# Nanobody recognition of yeast OTU1

The target was the OTU domain of ubiquitin thioesterase OTU1 from Saccharomyces cerevisiae.

Target sequence: LSVHPVLDDNSCLFHAIAYGIFKQDSVRDLREMVSKEVLNNPVKFNDAILDKPNKDYAQWILKMESWGGAIEIGIISDALAVAIYVVDIDAVKIEKFNEDKFDNYILILFNGIHYDSLTMN

Starting nanobody, numbered sequentially along the chain: QGQLVESGGGLVQPGGSLRLSCADAGDIRGAYYMAWYRQAPGKERELVARIFKGGYILYADFVKGRFTISRDNAKSTLYLQMNSLKPEDTAMYYCARRDRLYSGGEYDYWGQGTRVTVSA

Computed backbone of the complex, before any changes:
Amino acid sequence: LSVHPVLDDNSCLFHAIAYGIFKQDSVRDLREMVSKEVLNNPVKFNDAILDKPNKDYAQWILKMESWGGAIEIGIISDALAVAIYVVDIDAVKIEKFNEDKFDNYILILFNGIHYDSLTMN
Amino acid sequence: QGQLVESGGGLVQPGGSLRLSCADAGDIRGAYYMAWYRQAPGKERELVARIFKGGYILYADFVKGRFTISRDNAKSTLYLQMNSLKPEDTAMYYCARRDRLYSGGEYDYWGQGTRVTVSA
């Protein structure tokens, strides 16, 4: 495995995922994908799940200073039909998203505050 | 290269429309994503649009709603509908196919391209 470092900013999750899937940056597109999915599915992405009103969350995730997490990973995994493995070296565990559903996969590295992409040697 | 064949290019006036086709001899449903790229003389090849197996679509910023990517699984064909064409859209247009994320390149197959010329 090799680490592909991504830009260390508030969009690092999206950078890491974009590199893993496209080998290029698509942060705005990924944030828009997430925002639309949240807005279009208010029963699934309700205020209790989001800890924020649905419409507010959808606007919030569009901002470049907003950090992405598990909700974003799950949405992107479903939308792009790709399993995502989060190798969490801070918690010493692997979080898995749709691992039984999709054959294509990516790995991302999480150190407690920052995401990078992982590639197979 | 795989069996991807583009068609539908040609000479068109600014503001005109063209529909590009990419015939895929293989089963198009097996592709993880397919895309249209373009390359103008002296420039690097650039993404125009990408469509994923699940139907999600990404467009380059310069498209600005003018182009539409689509696929017809029954005909095993990828399309690019290009409207409101501008001289800067003049380029060779290529289709490309990716079957698996862990393969070596970003795409497994490329077509030979079809030429689009937009001139006043």
């Amino acid at each position: 495995l090799s680490v592909h470092p991504v830009l260390d900013d508030n969009s690092c999750l999206f950078h890491a995922i974009a590199y893993g899937i496209f080998k290029q940056d698509s942060v705005r597109d990924l944030r828009e994908m997430v925002s639309k999915e949240v807005l279009n599915n208010p029963v699934k992405f309700n205020d209790a799940i989001l800890d924020k009103p649905n419409k507010d969350y959808a606007q919030w995730i569009l901002k470049m200073e907003s950090w992405g997490g598990a909700i974003e990973i799950g949405i992107i995994s479903d939308a792009l039909a790709v399993a995502i493995y989060v190798v969490d070296i801070d918690a010493v565990k692997i979080e898995k998203f749709n691992e039984d559903k999709f054959d294509n996969y990516i790995l991302i590295l999480f150190n407690g505050i920052h995401y990078d992409s992982l590639t197979m040697n | 290269q795989g069996q991807l064949v583009e068609s539908g290019g040609g000479l068109v006036q600014p503001g005109g429309s063209l529909r590009l086709s990419c015939a895929d001899a293989g089963d198009i449903r097996g592709a993880y994503y397919m895309a249209w790229y373009r390359q103008a003389p002296g420039k690097e090849r650039e993404l125009v649009a990408r469509i994923f197996k699940g139907g999600y679509i990404l467009y380059a910023d310069f498209v600005k709603g003018r182009f539409t990517i689509s696929r017809d699984n029954a005909k095993s064909t990828l399309y690019l509908q290009m409207n409101s064409l501008k001289p800067e859209d003049t380029a060779m247009y290529y289709c490309a196919r990716r079957d698996r994320l862990y393969s070596g390149g970003e795409y497994d197959y490329w077509g030979q391209g079809t030429r689009v010329t937009v001139s006043a």

All structures and outcomes here came from computed predictions, not from measurements.

## 1. Tyr32→Leu/Arg98→Lys

The binder's Tyr32, in CDR1, lay against target Leu80 and Asn104 and hydrogen-bonded to the Leu80 backbone. Arg98, in CDR3, grazed target Ile21. The candidate was inferior by the score, and the starting design remained the current lead. No reliable binding pose emerged. Leucine cannot make tyrosine's hydrogen bond, a plausible cause, although this candidate did not separate the two changes.

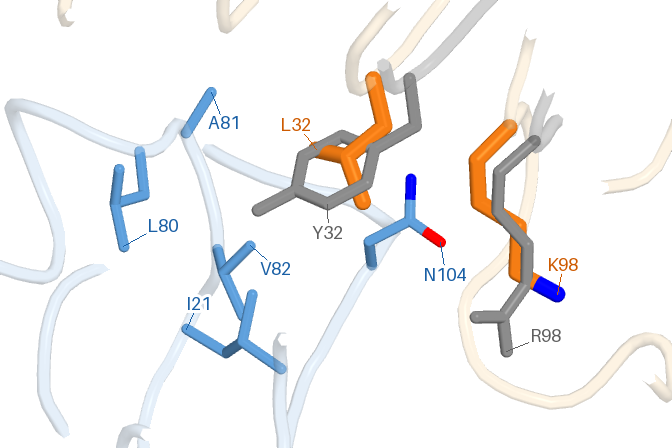
Tyr32→Leu/Arg98→Lys near target Ile21, Leu80 and Asn104, with old side chains gray, new ones orange and target residues blue. Only one of the repeated predictions is pictured each time, with dashes for its possible hydrogen bonds; the text goes by what most predictions agree on, which may be fewer bonds.

## 2. Tyr32→Trp/Tyr33→Phe/Lys53→Thr/Gly54→Asn

In CDR1, Tyr32 held target Leu80 and Tyr33 brushed target Ile21; Lys53 and Gly54, in CDR2, had no lasting partners. The combination was predicted to be very harmful and was dropped. The binder could not be placed with confidence, so no single change could be blamed.

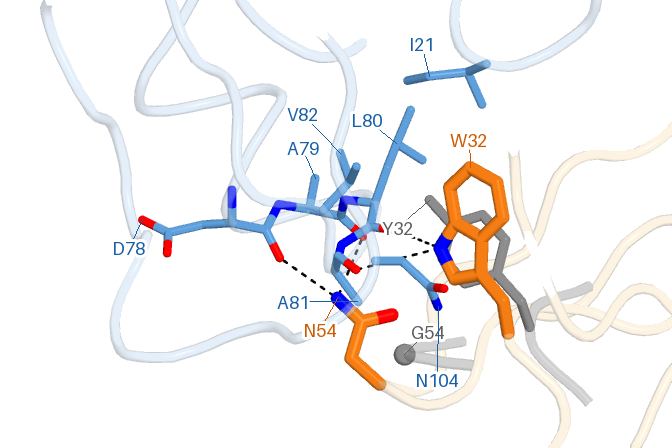
Tyr32→Trp/Gly54→Asn with target Ala79, Leu80 and Asn104.

## 3. Gly54→Thr

Gly54 of CDR2 made no consistent contact with the target. Threonine proved slightly superior by the score, and this candidate became the current lead. Thr54 hydrogen-bonded to the backbone of target Ala79 and rested against Leu80 and Ala81, where a helix gives way to a loop. Helix ends often expose backbone carbonyls, which probably suited a small side chain bearing both a hydroxyl and a methyl group.

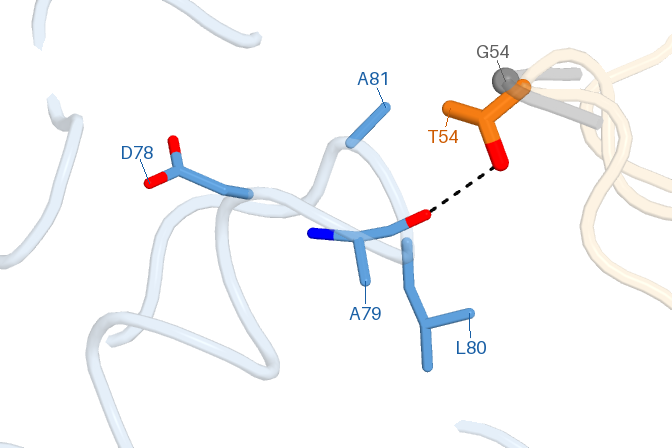
Gly54→Thr beside target Ala79, Leu80 and Ala81.

## 4. Tyr33→Phe/Thr54→Arg/Leu58→Ile/Gly105→Arg

In the current lead, Tyr33 and Thr54 hydrogen-bonded to the target backbone at Ile21 and Ala79, respectively. Leu58 of CDR2 touched target Phe22 and Asp29, while Gly105 of CDR3 had no regular partner. Far inferior by the score, the candidate was discarded. Disturbing both backbone bonds may have mattered, but the modelled complex was too uncertain to tell.

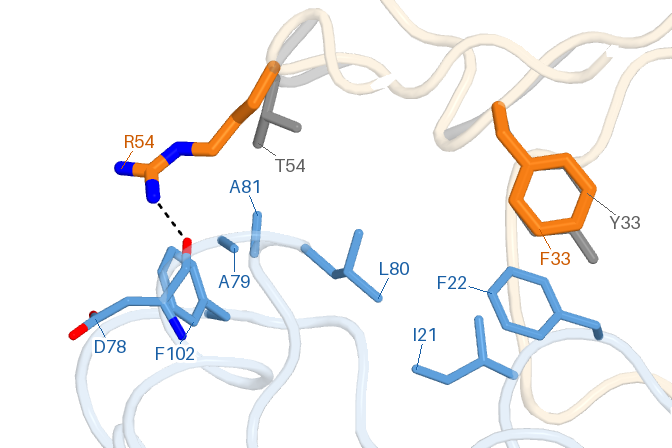
Tyr33→Phe/Thr54→Arg with target Ile21, Phe22 and Ala79.

## 5. Phe52→Leu

Phe52 of CDR2 sat on a hydrophobic patch formed by target Ile21, Phe22 and Leu80. The change was predicted to be harmful and was not kept. Leu52 retained Phe22 and Leu80 but lost Ile21, and the binder's Tyr32 shifted its packing from Leu80 to Ile21. In this setting, the smaller side chain seemed to cover the patch less well.

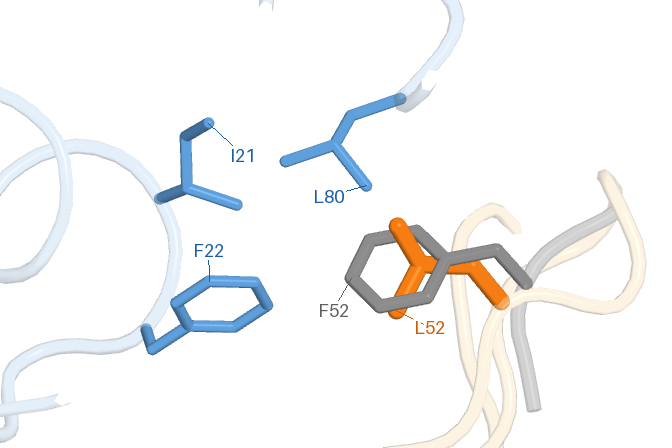
Phe52→Leu against target Ile21, Phe22 and Leu80.

## 6. Tyr102→Gly

Tyr102 of CDR3 leaned on target Tyr105. Removing its side chain was predicted to be harmless, and the current lead stood. Gly102 lost that contact, while the binder's Lys53 and Leu101 reached target Ala81 and Val82, respectively. Either the ring contributed little or the new packing compensated.

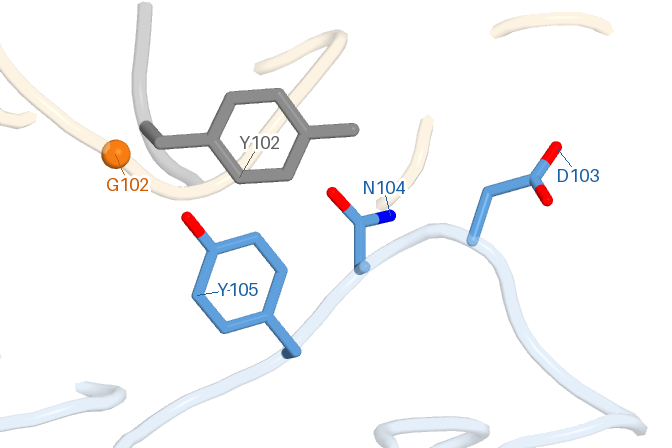
Tyr102→Gly near target Asp103, Asn104 and Tyr105.

## 7. Arg98→Lys

The binder's Arg98 only skimmed target Ile21. Lysine came out about level by the score and was not adopted. It found no stable partner; packing on target Ala81 and Val82 appeared elsewhere, and framework Asp61 lost its salt bridge to target Arg28. This tolerance suggested that Tyr32→Leu had caused the setback in candidate 1.

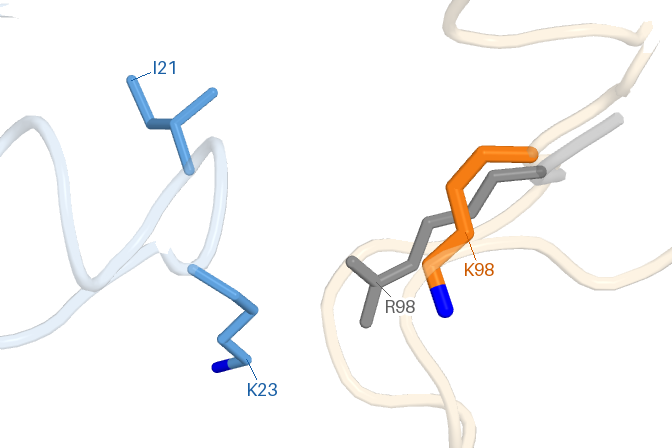
Arg98→Lys near target Ile21 and Lys23.

## 8. Thr54→Arg/Gly104→Asp

The binder's Thr54 engaged target Ala79, Leu80 and Ala81, whereas Gly104 of CDR3 had no persistent contact. Together the changes were predicted to be harmless, leaving the current lead in place.

Arg54 formed a salt bridge with target Asp78 and bonded to its backbone, but approached the positive target Lys101. Asp104 paired with target Lys23 and hydrogen-bonded to target Tyr19 and Thr119. Repulsion and the cost of desolvating charges may have offset these gains, as may the binder's lost Asp61 salt bridge and Tyr32 packing on target Leu80.

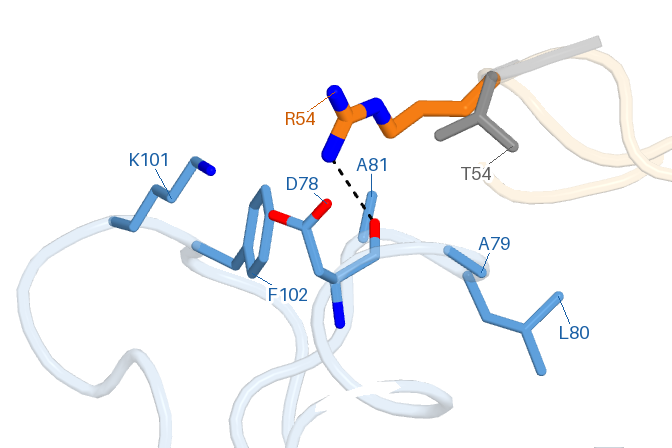
Thr54→Arg with target Asp78, Ala81 and Lys101.

## 9. Tyr33→Phe/Arg98→Lys

The binder's Tyr33 hydrogen-bonded to the backbone of target Ile21, a residue that Arg98 touched lightly. This pair was inferior by the score and was set aside. Phe33 barely reached Ile21, and Lys98 had no firm contact. Because Arg98→Lys alone had been neutral, the missing tyrosine hydroxyl was the likely cause.

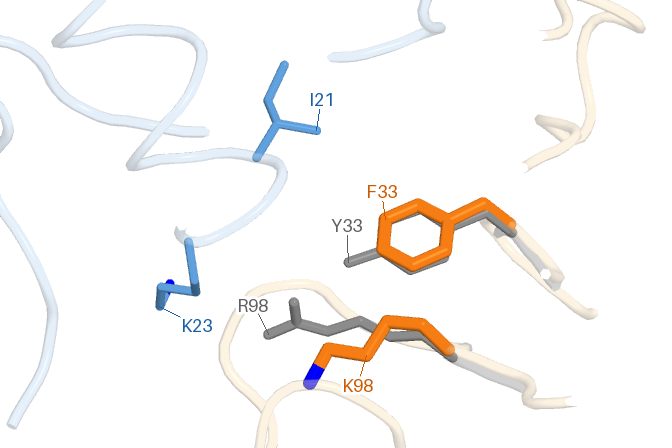
Tyr33→Phe/Arg98→Lys beside target Ile21 and Lys23.

## 10. Arg50→Glu/Phe52→Val/Tyr56→Leu/Leu101→Asn

In CDR2, Arg50 lay on target Phe22, Phe52 on the hydrophobic patch, and Tyr56 on target Met33 and Leu80. Leu101 of CDR3 contacted target Ile21 and Asn104, bonding to the latter through its own backbone. The changes were predicted to be severely harmful and were rejected. No dependable pose remained, probably because much nonpolar surface was removed at once, though individual contributions were unresolved.

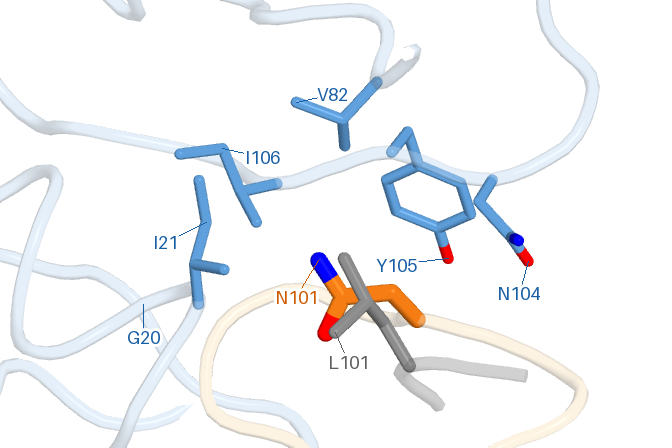
Leu101→Asn among target Ile21, Val82 and Asn104.

## 11. Arg98→Val

The binder's Arg98 had only marginal contact with target Ile21. With valine the score hardly moved, and the current lead was retained. Val98 did not engage the target, and the binder gained contacts near target Tyr105 while losing some at Ile21 and Asp29. Position 98 apparently needed neither length nor charge.

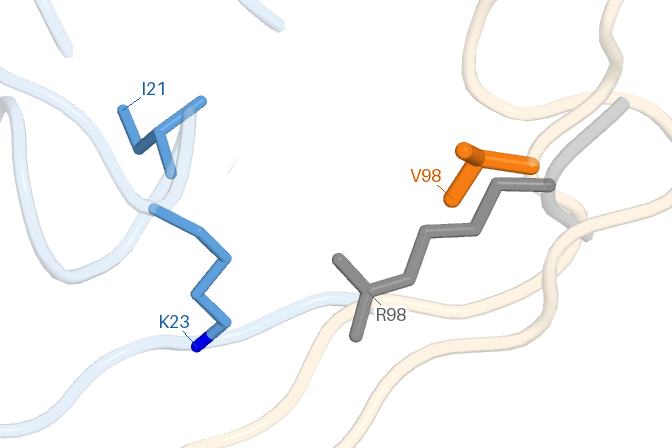
Arg98→Val near target Ile21 and Lys23.

## 12. Leu58→Glu/Tyr102→Leu

The binder's Leu58 met target Phe22 and Asp29, and its Tyr102 met target Tyr105. The changes were predicted to be harmless but were not carried forward. Leu102 preserved the Tyr105 contact. Glu58 still touched Phe22 and added hydrogen bonds to target Gln24 and Ser26, a gain perhaps cancelled by its closeness to the negative Asp29.

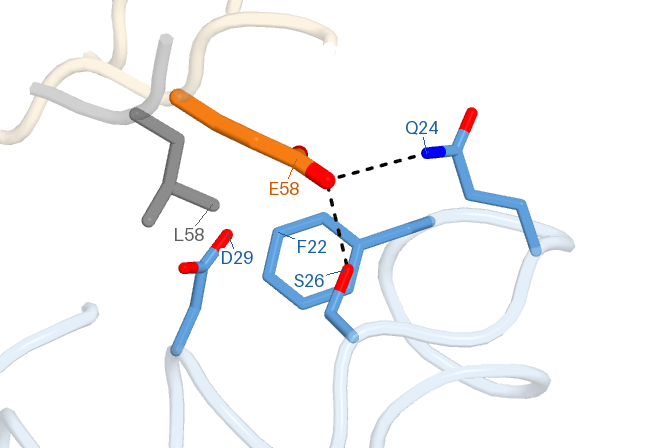
Leu58→Glu with target Phe22, Gln24, Ser26 and Asp29.

## 13. Lys53→Ile/Leu58→Phe

In CDR2, Lys53 lacked a regular partner and Leu58 rested on target Phe22 and Asp29. The candidate was superior by the score and became the current lead. Ile53 merely grazed target Ala81, whereas Phe58 kept leucine's contacts and extended to target Met33 and Leu80. A broad ring spanning these helical residues was the likelier source of the gain, but neither change was tested alone.

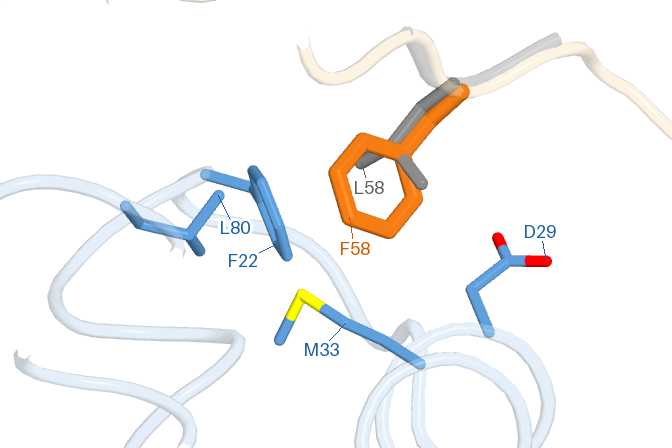
Leu58→Phe against target Phe22, Asp29, Met33 and Leu80.

## 14. Gly30→Arg/Phe52→Leu/Arg98→Lys/Tyr102→Ser

Gly30 of CDR1 had no lasting target contact. The binder's Phe52 covered the hydrophobic patch, Arg98 brushed target Ile21, and Tyr102 touched target Tyr105. The set was predicted to be helpful, and all four changes entered the current lead.

Leu52 contacted target Phe22 and Leu80, while the other new residues had no consistent partners. The binder's Tyr33 gained packing on Phe22, and framework Tyr37 hydrogen-bonded to target Gln24. Since Phe52→Leu had been unfavorable alone, its effect may have depended on its companions or on Phe58. The contacts did not reveal which change brought the gain.

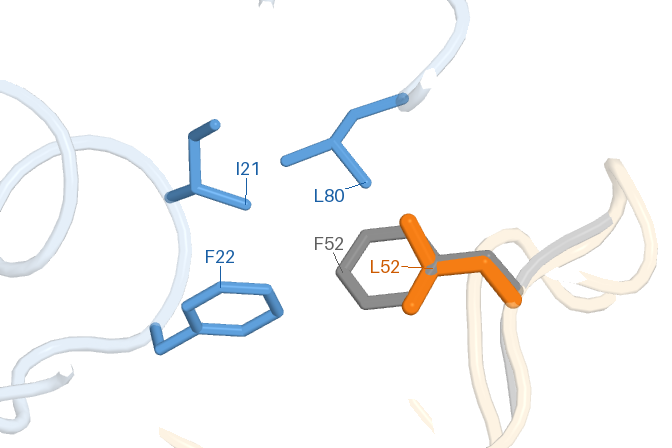
Phe52→Leu beside target Ile21, Phe22 and Leu80.

## 15. Tyr59→Arg

Tyr59 of CDR2 made only glancing contact with target Asp29. Arginine was roughly equivalent by the score, so the current lead stayed. Arg59 formed no salt bridge or other stable contact, suggesting a position too peripheral to exploit the opposite charge.

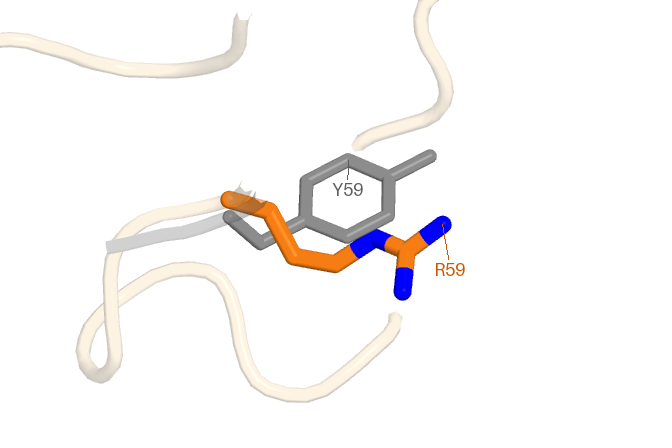
Tyr59→Arg, with no target residue near enough to be drawn.

## 16. Tyr32→Ile

The binder's Tyr32 now lay against target Ile21, Leu80 and Asn104, still bonded to the Leu80 backbone. Isoleucine was far inferior by the score and was discarded. Ile32 kept only Asn104, and the binder's Thr54 lost its packing on target Ala81. The site seemed to need tyrosine's reach and hydroxyl, consistent with the poor candidates carrying leucine or tryptophan here.

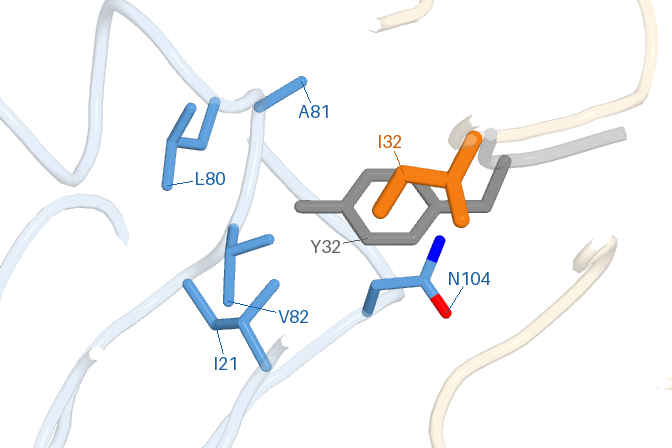
Tyr32→Ile among target Ile21, Leu80 and Asn104.

## 17. Thr54→Arg

The binder's Thr54 nestled against target Ala79, Leu80 and Ala81 and bonded to the Ala79 backbone. Arginine was predicted to be harmless, and threonine was retained. Arg54 bonded instead to the backbone of target Asp78 and touched target Ala81 and Phe102, near the like charge of Lys101. One backbone hydrogen bond apparently substituted for another.

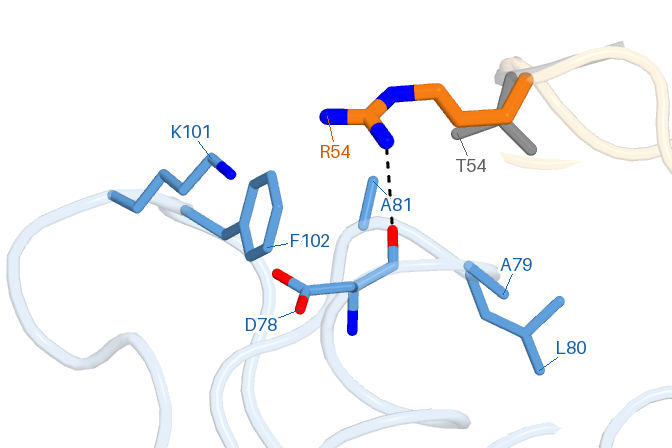
Thr54→Arg with target Asp78, Ala81, Lys101 and Phe102.

## The resulting design

Candidate 14 was the best overall, carrying Gly30→Arg/Phe52→Leu/Lys53→Ile/Gly54→Thr/Leu58→Phe/Arg98→Lys/Tyr102→Ser. It was far superior to the start by the score, and its interface was predicted with moderate confidence.

Final sequence: QGQLVESGGGLVQPGGSLRLSCADAGDIRRAYYMAWYRQAPGKERELVARILITGYIFYADFVKGRFTISRDNAKSTLYLQMNSLKPEDTAMYYCARKDRLSSGGEYDYWGQGTRVTVSA

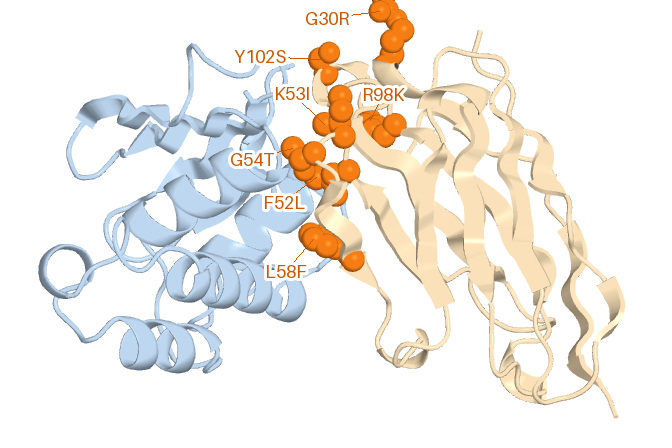
The final complex, with the target pale blue, the binder pale orange and side chains that differ from the start as orange spheres.

## What the target wanted from a binder

The predictions favored covering target Ile21, Phe22 and Leu80 with nonpolar surface while hydrogen-bonding to the surrounding backbone. On the binder, this meant tyrosine at 32 and probably 33, and a hydrogen-bond donor such as threonine or arginine at 54. Phenylalanine appeared to suit 58, alongside a sizeable hydrophobic residue at 52, where leucine succeeded only in combination. Binder positions 59, 98 and 102 were tolerant.

The predictions argued against replacing the binder's Tyr32, removing the Tyr33 hydroxyl, or stripping the packing at 50, 52, 56 and 101 together. Charged residues placed near like charges, at target Asp29 or Lys101, brought no net predicted gain despite their new polar contacts.